User: How does this nanobody sit on its target, an MGMT family protein from Neisseriales?

Target: MVSAATIKEAVYLVVAAIPSGHVMTYGDIAAMAGWPGRARMVGQLLGSLPEDTQLPWWRVVNAGRTISRRGLTGHDDLQRLILVEEGVTFETNHKIPLRYFYRPASVG

Starting nanobody: EVQLVESGGGLVQAGGSLRLSCVASGITIRNRYLAWYRQPPGNERDWVATIIGEGTVYADSVKGRFTVSRDNAKNTLYLQMNSLEPEDTATYYCWDHRENIWGQGTLVTVSS

Structure prediction before any mutation:
């Protein structure tokens, strides 16, 4: 049985593993943490992070391969800036090319 | 040893301007991810502005009024605050993301 605290820890470990210059979707993180279909839960967990967190929340994007709005505070602009500084190039339609999506290596 | 020391705070009338400084030692600020935060009396610390490389971004509440910049030769981060409002009253902190180090803060009080 996985408690809410254990789910949170698993999600944070998946997010922490995303390399610089790469991204994952909320759904991919949920699936990798053991909870496929729970993308909204991942969004809620990341939304509760403190402002000065060291967890790389900016490497998490929505299924449309775009930046999700996180309130009305300007954090979407911050996320874009951090990703650009890590080497991500946004398409003119504001999508992130698939080449930046992190795919953990298959075992075997 | 990394240190950040803020200065330039004080009492100012609404509509006025102040420039805050954050002098860094133990790091070179060139291209670093640096930010200003503020803590209003009795409230949590809020993000104000970030500079990474040549890029800058601002919280919605300060856009158009505040400007973050750095002077690499002086190893100093600046926050130019214009059109100050009483709601801008807070202790202002600079923060270095890489070392996760805060300055001690400088108080800005904006009177009506």
């Amino acid at each position: 049985m996985v408690s809410a605290a254990t789910i949170k820890e698993a999600v944070y470990l998946v997010v922490a593993a995303i390399p610089s210059g790469h991204v994952m979707t909320y759904g991919d993180i949920a699936a990798m943490a053991g909870w496929p279909g729970r993308a909204r839960m991942v969004g809620q967990l990341l939304g509760s992070l403190p402002e000065d967190t060291q967890l790389p929340w900016w490497r998490v994007v929505n299924a449309g391969r775009t930046i999700s709005r996180r309130g009305l505070t300007g954090h979407d602009d911050l996320q874009r800036l951090i990703l650009v500084e890590e080497g991500v190039t946004f398409e003119t339609n504001h999508k992130i090319p698939l080449r930046y999506f992190y795919r953990p290596a298959s075992v075997g | 040893e990394v240190q950040l020391v803020e200065s330039g705070g004080g009492l100012v009338q609404a509509g006025g301007s102040l420039r805050l400084s954050c002098v860094a030692s133990g790091i070179t600020i060139r291209n670093r991810y640096l930010a200003w935060y503020r803590q209003p009396p009795g409230n949590e610390r809020d993000w104000v502005a970030t500079i990474i490389g040549e890029g800058t971004v601002y919280a919605d509440s300060v856009k158009g009024r505040f400007t973050v910049s750095r002077d690499n030769a002086k190893n100093t981060l600046y926050l130019q605050m214009n059109s100050l409002e009483p709601e801008d009253t807070a202790t202002y902190y600079c923060w270095d993301h890489r070392e996760n180090i805060w300055g001690q803060g400088t108080l800005v009080t904006v009177s009506s």

Expert: Numbering runs sequentially along each chain, not by an antibody scheme. The nanobody's Y33 (CDR1), W47 (framework) and T50, I52 and V57 (CDR2) cover a helical target patch around L78, L81 and I82. Its W95, H97 and N100 (CDR3), with framework Y37 and W102, meet the target loop carrying E51, D52 and Q54. Framework D60 hydrogen-bonds to target T73 through the backbone, and K63 forms a salt bridge with target D77.

All structures and binding effects here are model predictions, so experiments might show otherwise. Each variant is compared with the baseline, the best design so far.

User: T56 grazes target L81, and W95 rests against target D52. Can T56Y with W95H be regarded as beneficial?

Expert: No, it is predicted to be highly detrimental, and no reliable complex emerges. Histidine may cover too little of the target loop, though the bulkier Y56 could also be responsible.

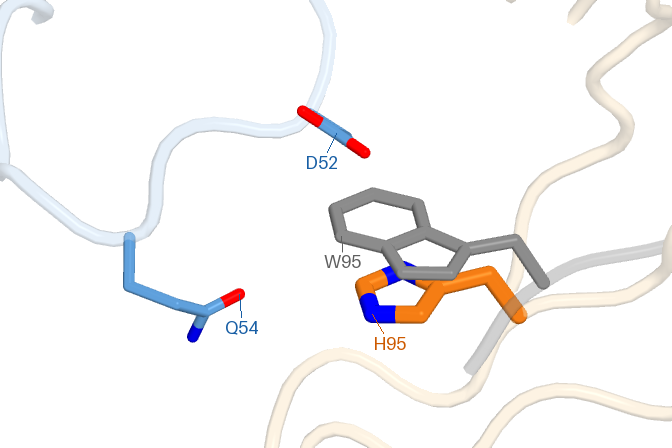
W95H near target D52 and Q54, with the old side chain gray, the new one orange and target residues blue. Dashes in these pictures mark polar contacts in a single prediction; the text goes by what most predictions agree on, which may be fewer bonds.

User: At those same sites, does T56N with W95T retain, exceed or fall short of baseline binding?

Expert: It falls far short in the prediction, again without a dependable placement. Both variants remove the broad tryptophan ring, making that the likelier cause.

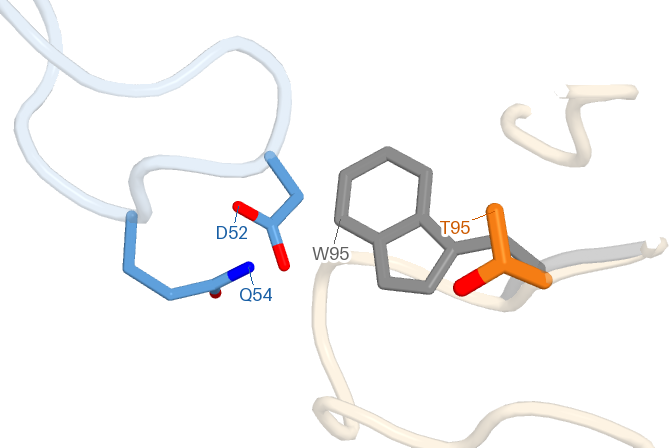
W95T near target D52 and Q54, laid onto the earlier design's pose.

User: V57 touches target D77, L78 and L81, while H97 hydrogen-bonds to target Q54 through the backbone. V57A with H97Q would impair recognition: true?

Expert: Not true; predicted recognition improves, and this becomes the baseline. A57 keeps D77 and L81 but loses L78. Q97 adds side-chain hydrogen bonding to Q54, and nanobody W102 gains a hydrogen bond to target D52. The flexible amide may suit this polar loop, or alanine may let CDR2 settle more comfortably.

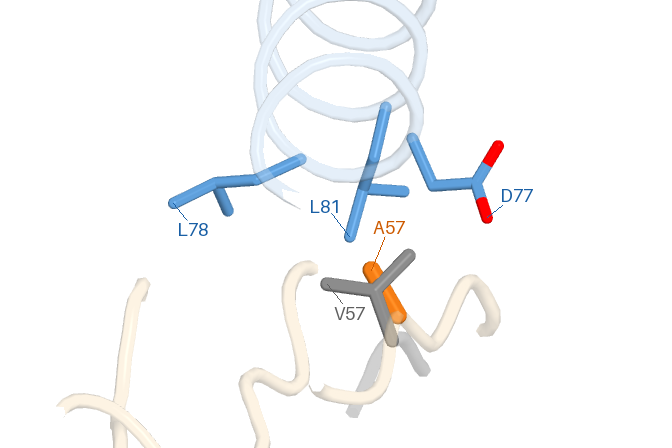
V57A beside target D77, L78 and L81.

User: G53 just reaches target E85, and Y58 skims target G74. What do G53P and Y58A do to complex formation?

Expert: It is predicted to be strongly disfavoured, with no trustworthy pose. Such light contacts hardly explain that. Proline may distort the CDR2 turn, or the tyrosine may support the nanobody's own structure.

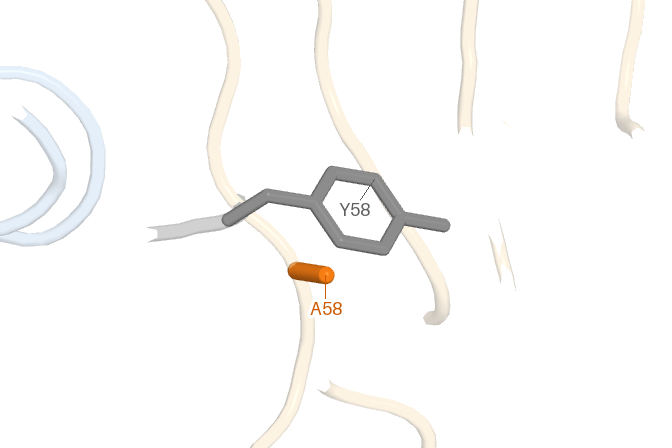
Y58A, with no target residue close enough to be drawn.

User: G55 lightly touches target L81 and E85, and T56 brushes L81. Is the variant with G55D and T56I a tighter or looser binder?

Expert: Looser, by prediction. D55 leans on L81, I56 still only brushes it, and nanobody D60 gains a hydrogen bond to the backbone of target G74. However, W95 loses target D52, W102 its hydrogen bond there, and Q97 its backbone bond to target Q54. A change in CDR2 may tilt the nanobody away from that loop.

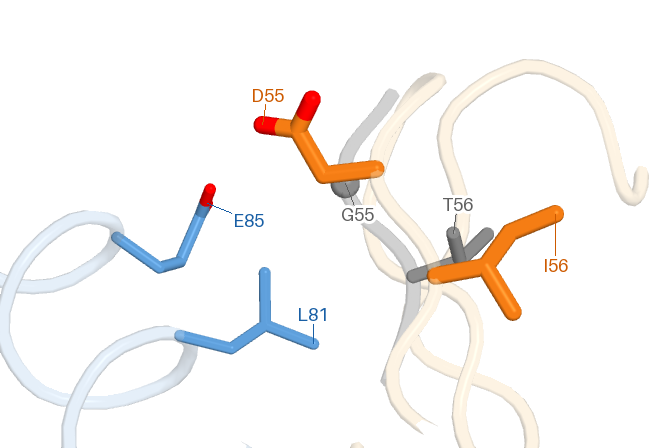
G55D and T56I near target L81 and E85.

User: Y33 lies against target I82, and I52 against target L81, I82 and E85. Are Y33W and I52L beneficial together?

Expert: Yes, they are predicted to be beneficial, and both join V57A and H97Q in the baseline. L52 keeps the same partners, while W33 touches target W58 as well as I82. The larger ring plausibly buries more hydrophobic surface, although this variant cannot separate the replacements.

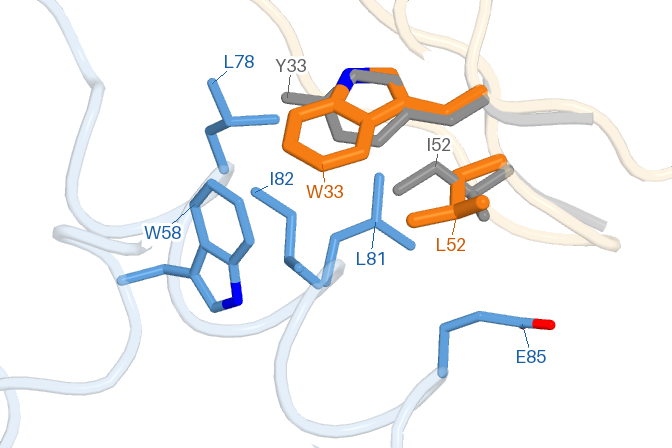
I52L and Y33W among target W58, L78, L81, I82 and E85.

User: L52 now covers that helical patch, and Q97 hydrogen-bonds to target Q54. Does reverting both, with L52I and Q97H, retain, exceed or fall short of baseline binding?

Expert: It roughly retains the predicted binding, so the baseline stands. I52 meets the same residues, and H97 keeps only the backbone bond. This variant differs from the start by just Y33W and V57A, suggesting that they carry most of the gain.

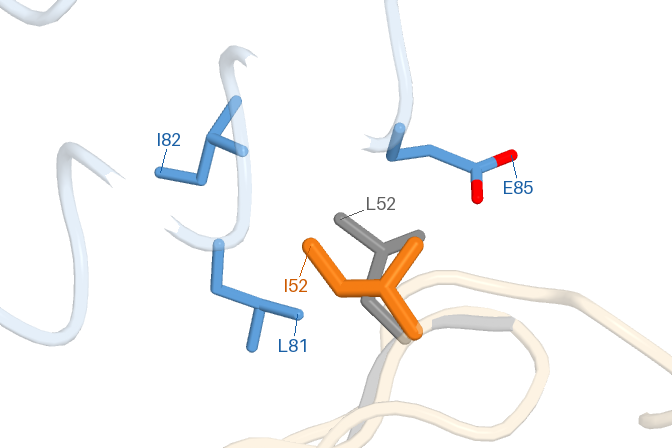
L52I against target L81, I82 and E85.

User: From the same contacts, L52F with Q97H would impair recognition: true?

Expert: Not true; modelled recognition stays about steady, and the baseline is kept. F52 still covers target L81, I82 and E85, and H97 again bonds only through the backbone. The patch seems to accept several hydrophobic shapes.

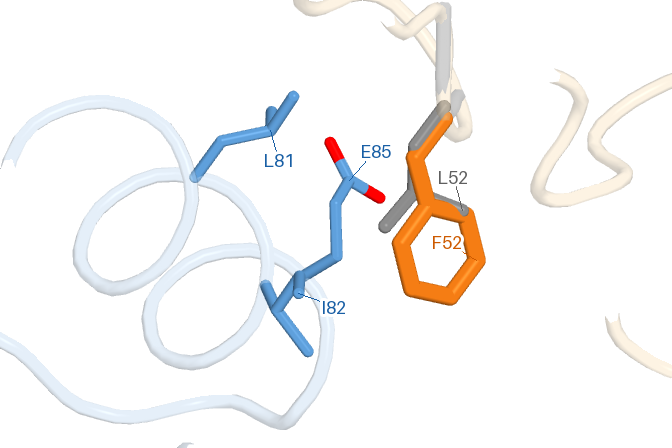
L52F against target L81, I82 and E85.

User: T50 sits against target L78, and W95 against target D52. How do T50G and W95Y affect complex formation?

Expert: The prediction disfavours it heavily and yields no convincing arrangement. Glycine could leave a gap over L78, and tyrosine, though aromatic, may not fill the tryptophan's space.

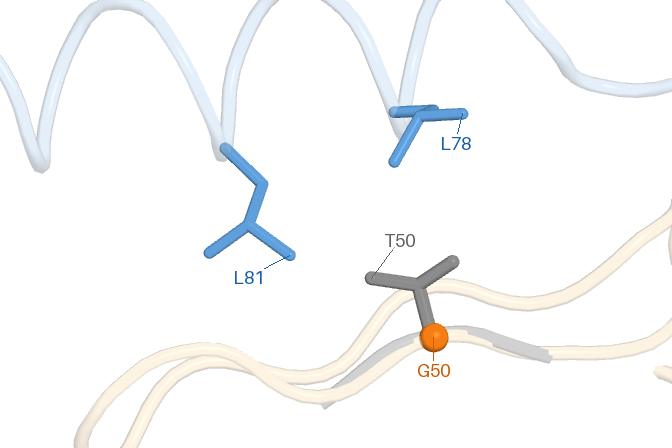
T50G near target L78 and L81, laid onto the earlier design's pose.

User: W33 spans target W58 and I82, and G53 skirts target E85. Do W33L and G53K give a tighter or looser binder?

Expert: A much looser one is expected, and its placement is uncertain. Leucine offers less surface than tryptophan. Lysine might in principle pair with E85, but the turn may need glycine's flexibility.

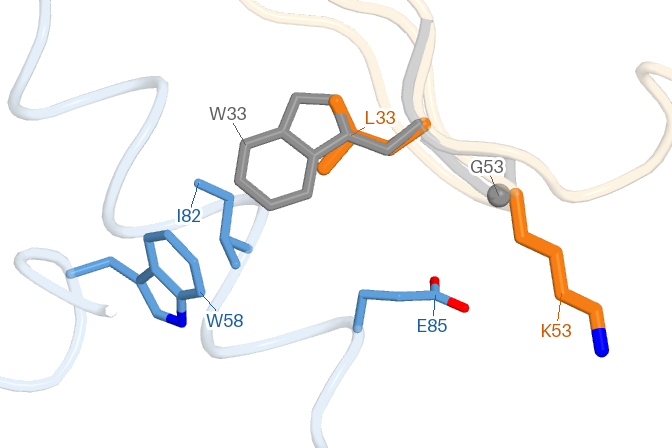
W33L and G53K near target W58, I82 and E85, laid onto the earlier design's pose.

User: W33 and L52 both touch target I82, with L52 also on L81 and E85. Is W33I with L52K beneficial?

Expert: No, it is computed to be very detrimental, leaving no credible docking. The pair shrinks the ring at 33 and puts a charge against hydrophobic residues, either of which could disrupt packing.

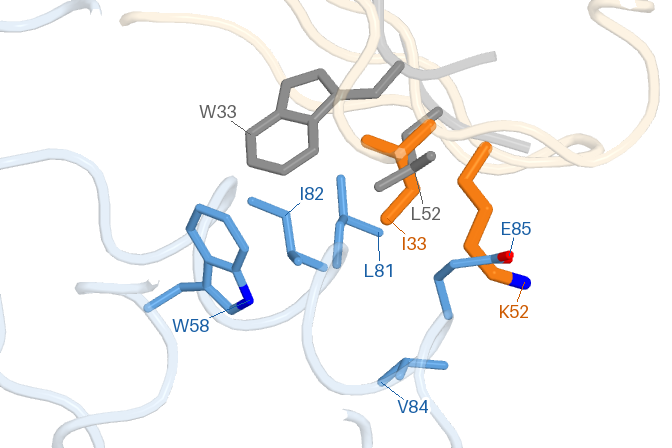
L52K and W33I near target W58, L81, I82, V84 and E85.

User: Y58 skims target G74, and N100 rests on target Q54. Does Y58K with N100E retain, exceed or fall short of baseline binding?

Expert: It is predicted to fall short. Both new residues keep those contacts, and Q97 fits more closely against Q54, but W102 loses its hydrogen bond to target D52. Glutamate may be unwelcome beside that acidic loop, though Y58K could contribute.

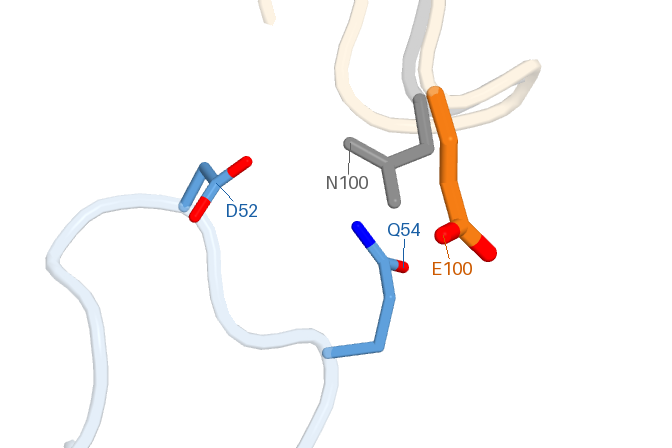
N100E near target D52 and Q54.

User: Take W33, on target W58 and I82, and N100, on target Q54. W33L with N100S would impair recognition: true?

Expert: True, predicted recognition is impaired. L33 keeps I82 but loses W58, and S100 only grazes target D52 and Q54, so smaller side chains probably leave both sites underfilled. Since a pose survives with L33 here, G53K likely contributed to the earlier, larger loss.

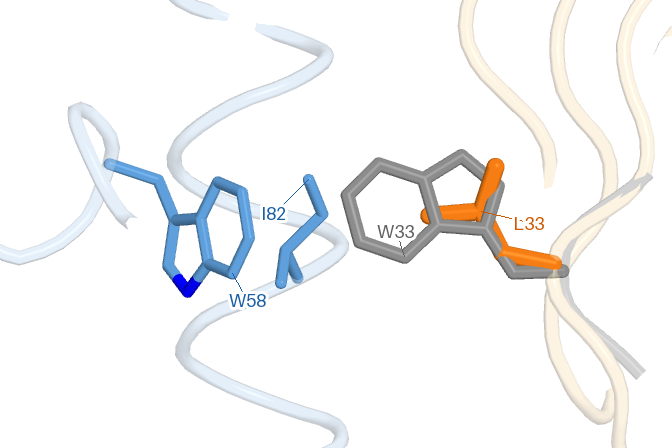
W33L near target W58 and I82.

User: W33 bridges target W58 and I82, and Q97 hydrogen-bonds to target Q54. What is the effect of W33P with Q97P on complex formation?

Expert: It is strongly disfavoured in the model, which finds no reliable binding mode. Proline removes the ring at 33, and at 97 it restricts the backbone and cannot donate a hydrogen bond. Either could matter.

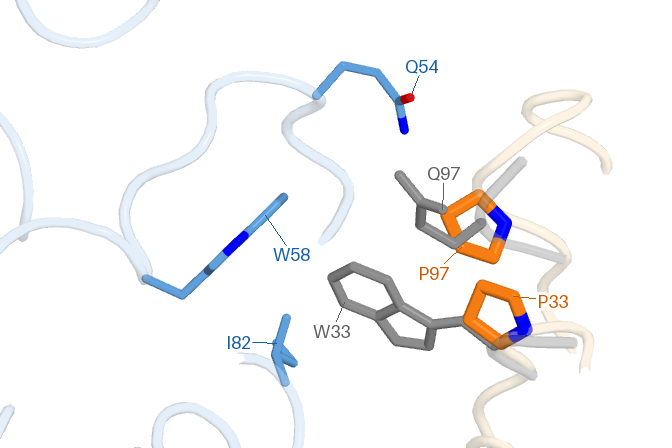
Q97P and W33P near target Q54, W58 and I82, laid onto the earlier design's pose.

User: G53 is at the edge of target E85, and G55 just meets target L81. Tighter or looser with G53D and G55I?

Expert: Far looser, as predicted, with no settled pose. Aspartate may repel E85, but variants with proline or lysine at 53 also fare badly, which points more toward a turn that needs glycine.

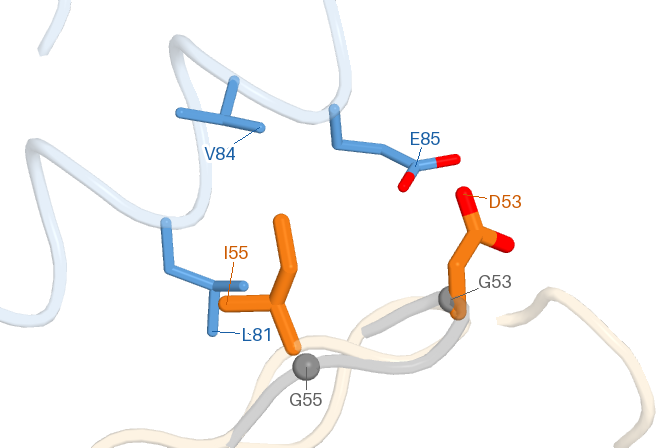
G55I and G53D near target L81, V84 and E85, laid onto the earlier design's pose.

User: W95 contacts target D52, and N100 contacts target Q54. Can W95N with N100T be regarded as beneficial?

Expert: No, the predicted effect is severely detrimental. N95 makes no lasting target contact. T100 hydrogen-bonds to Q54, while Q97 trades its side-chain bond there for one to the backbone of target T53. These polar contacts apparently cannot make up for the missing ring.

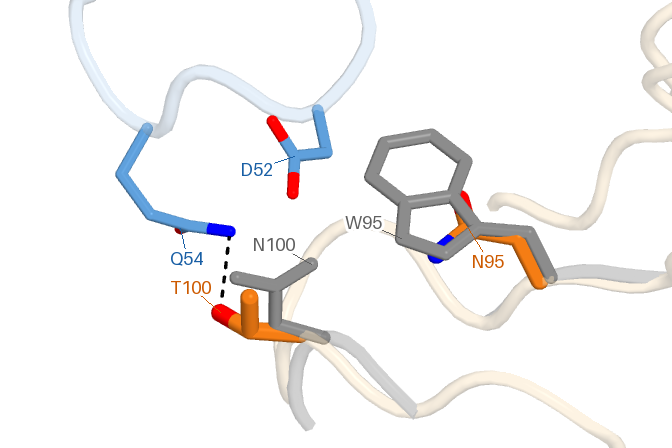
N100T and W95N near target D52 and Q54.

User: Which design comes out best, and what does this target want?

Expert: The best carries Y33W, I52L, V57A and H97Q. It has a confidently modelled interface and is predicted to bind far better than the start.

Final nanobody: EVQLVESGGGLVQAGGSLRLSCVASGITIRNRWLAWYRQPPGNERDWVATILGEGTAYADSVKGRFTVSRDNAKNTLYLQMNSLEPEDTATYYCWDQRENIWGQGTLVTVSS

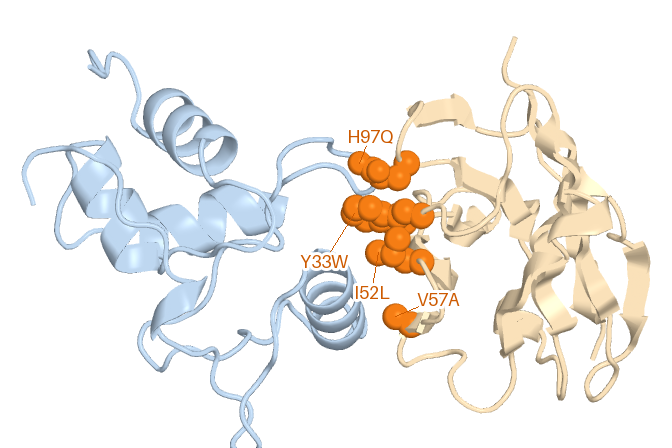
The whole final complex, with the target pale blue, the nanobody pale orange and side chains that differ from the start as orange spheres.

The predictions favor hydrophobic cover for the target's helical patch: tryptophan at nanobody position 33, reaching target W58 and I82, leucine, isoleucine or phenylalanine at 52, and a small alanine at 57, with W47 and T50 over target L78.

At the target's D52 and Q54 loop, they favor W95 and W102, glutamine or histidine at 97 with its backbone bond intact, and asparagine at 100. In the final model, framework Y37 also hydrogen-bonds to the backbone of target E51, while D60 and K63 form salt bridges with target R69 and D77 respectively, though these positions are never varied.

The predictions argue against replacing W95, G53, G55 or Y58, shrinking W33, putting a charge at 52, or introducing proline at these contacts. Because every replacement comes paired with another, each single-position preference remains an inference.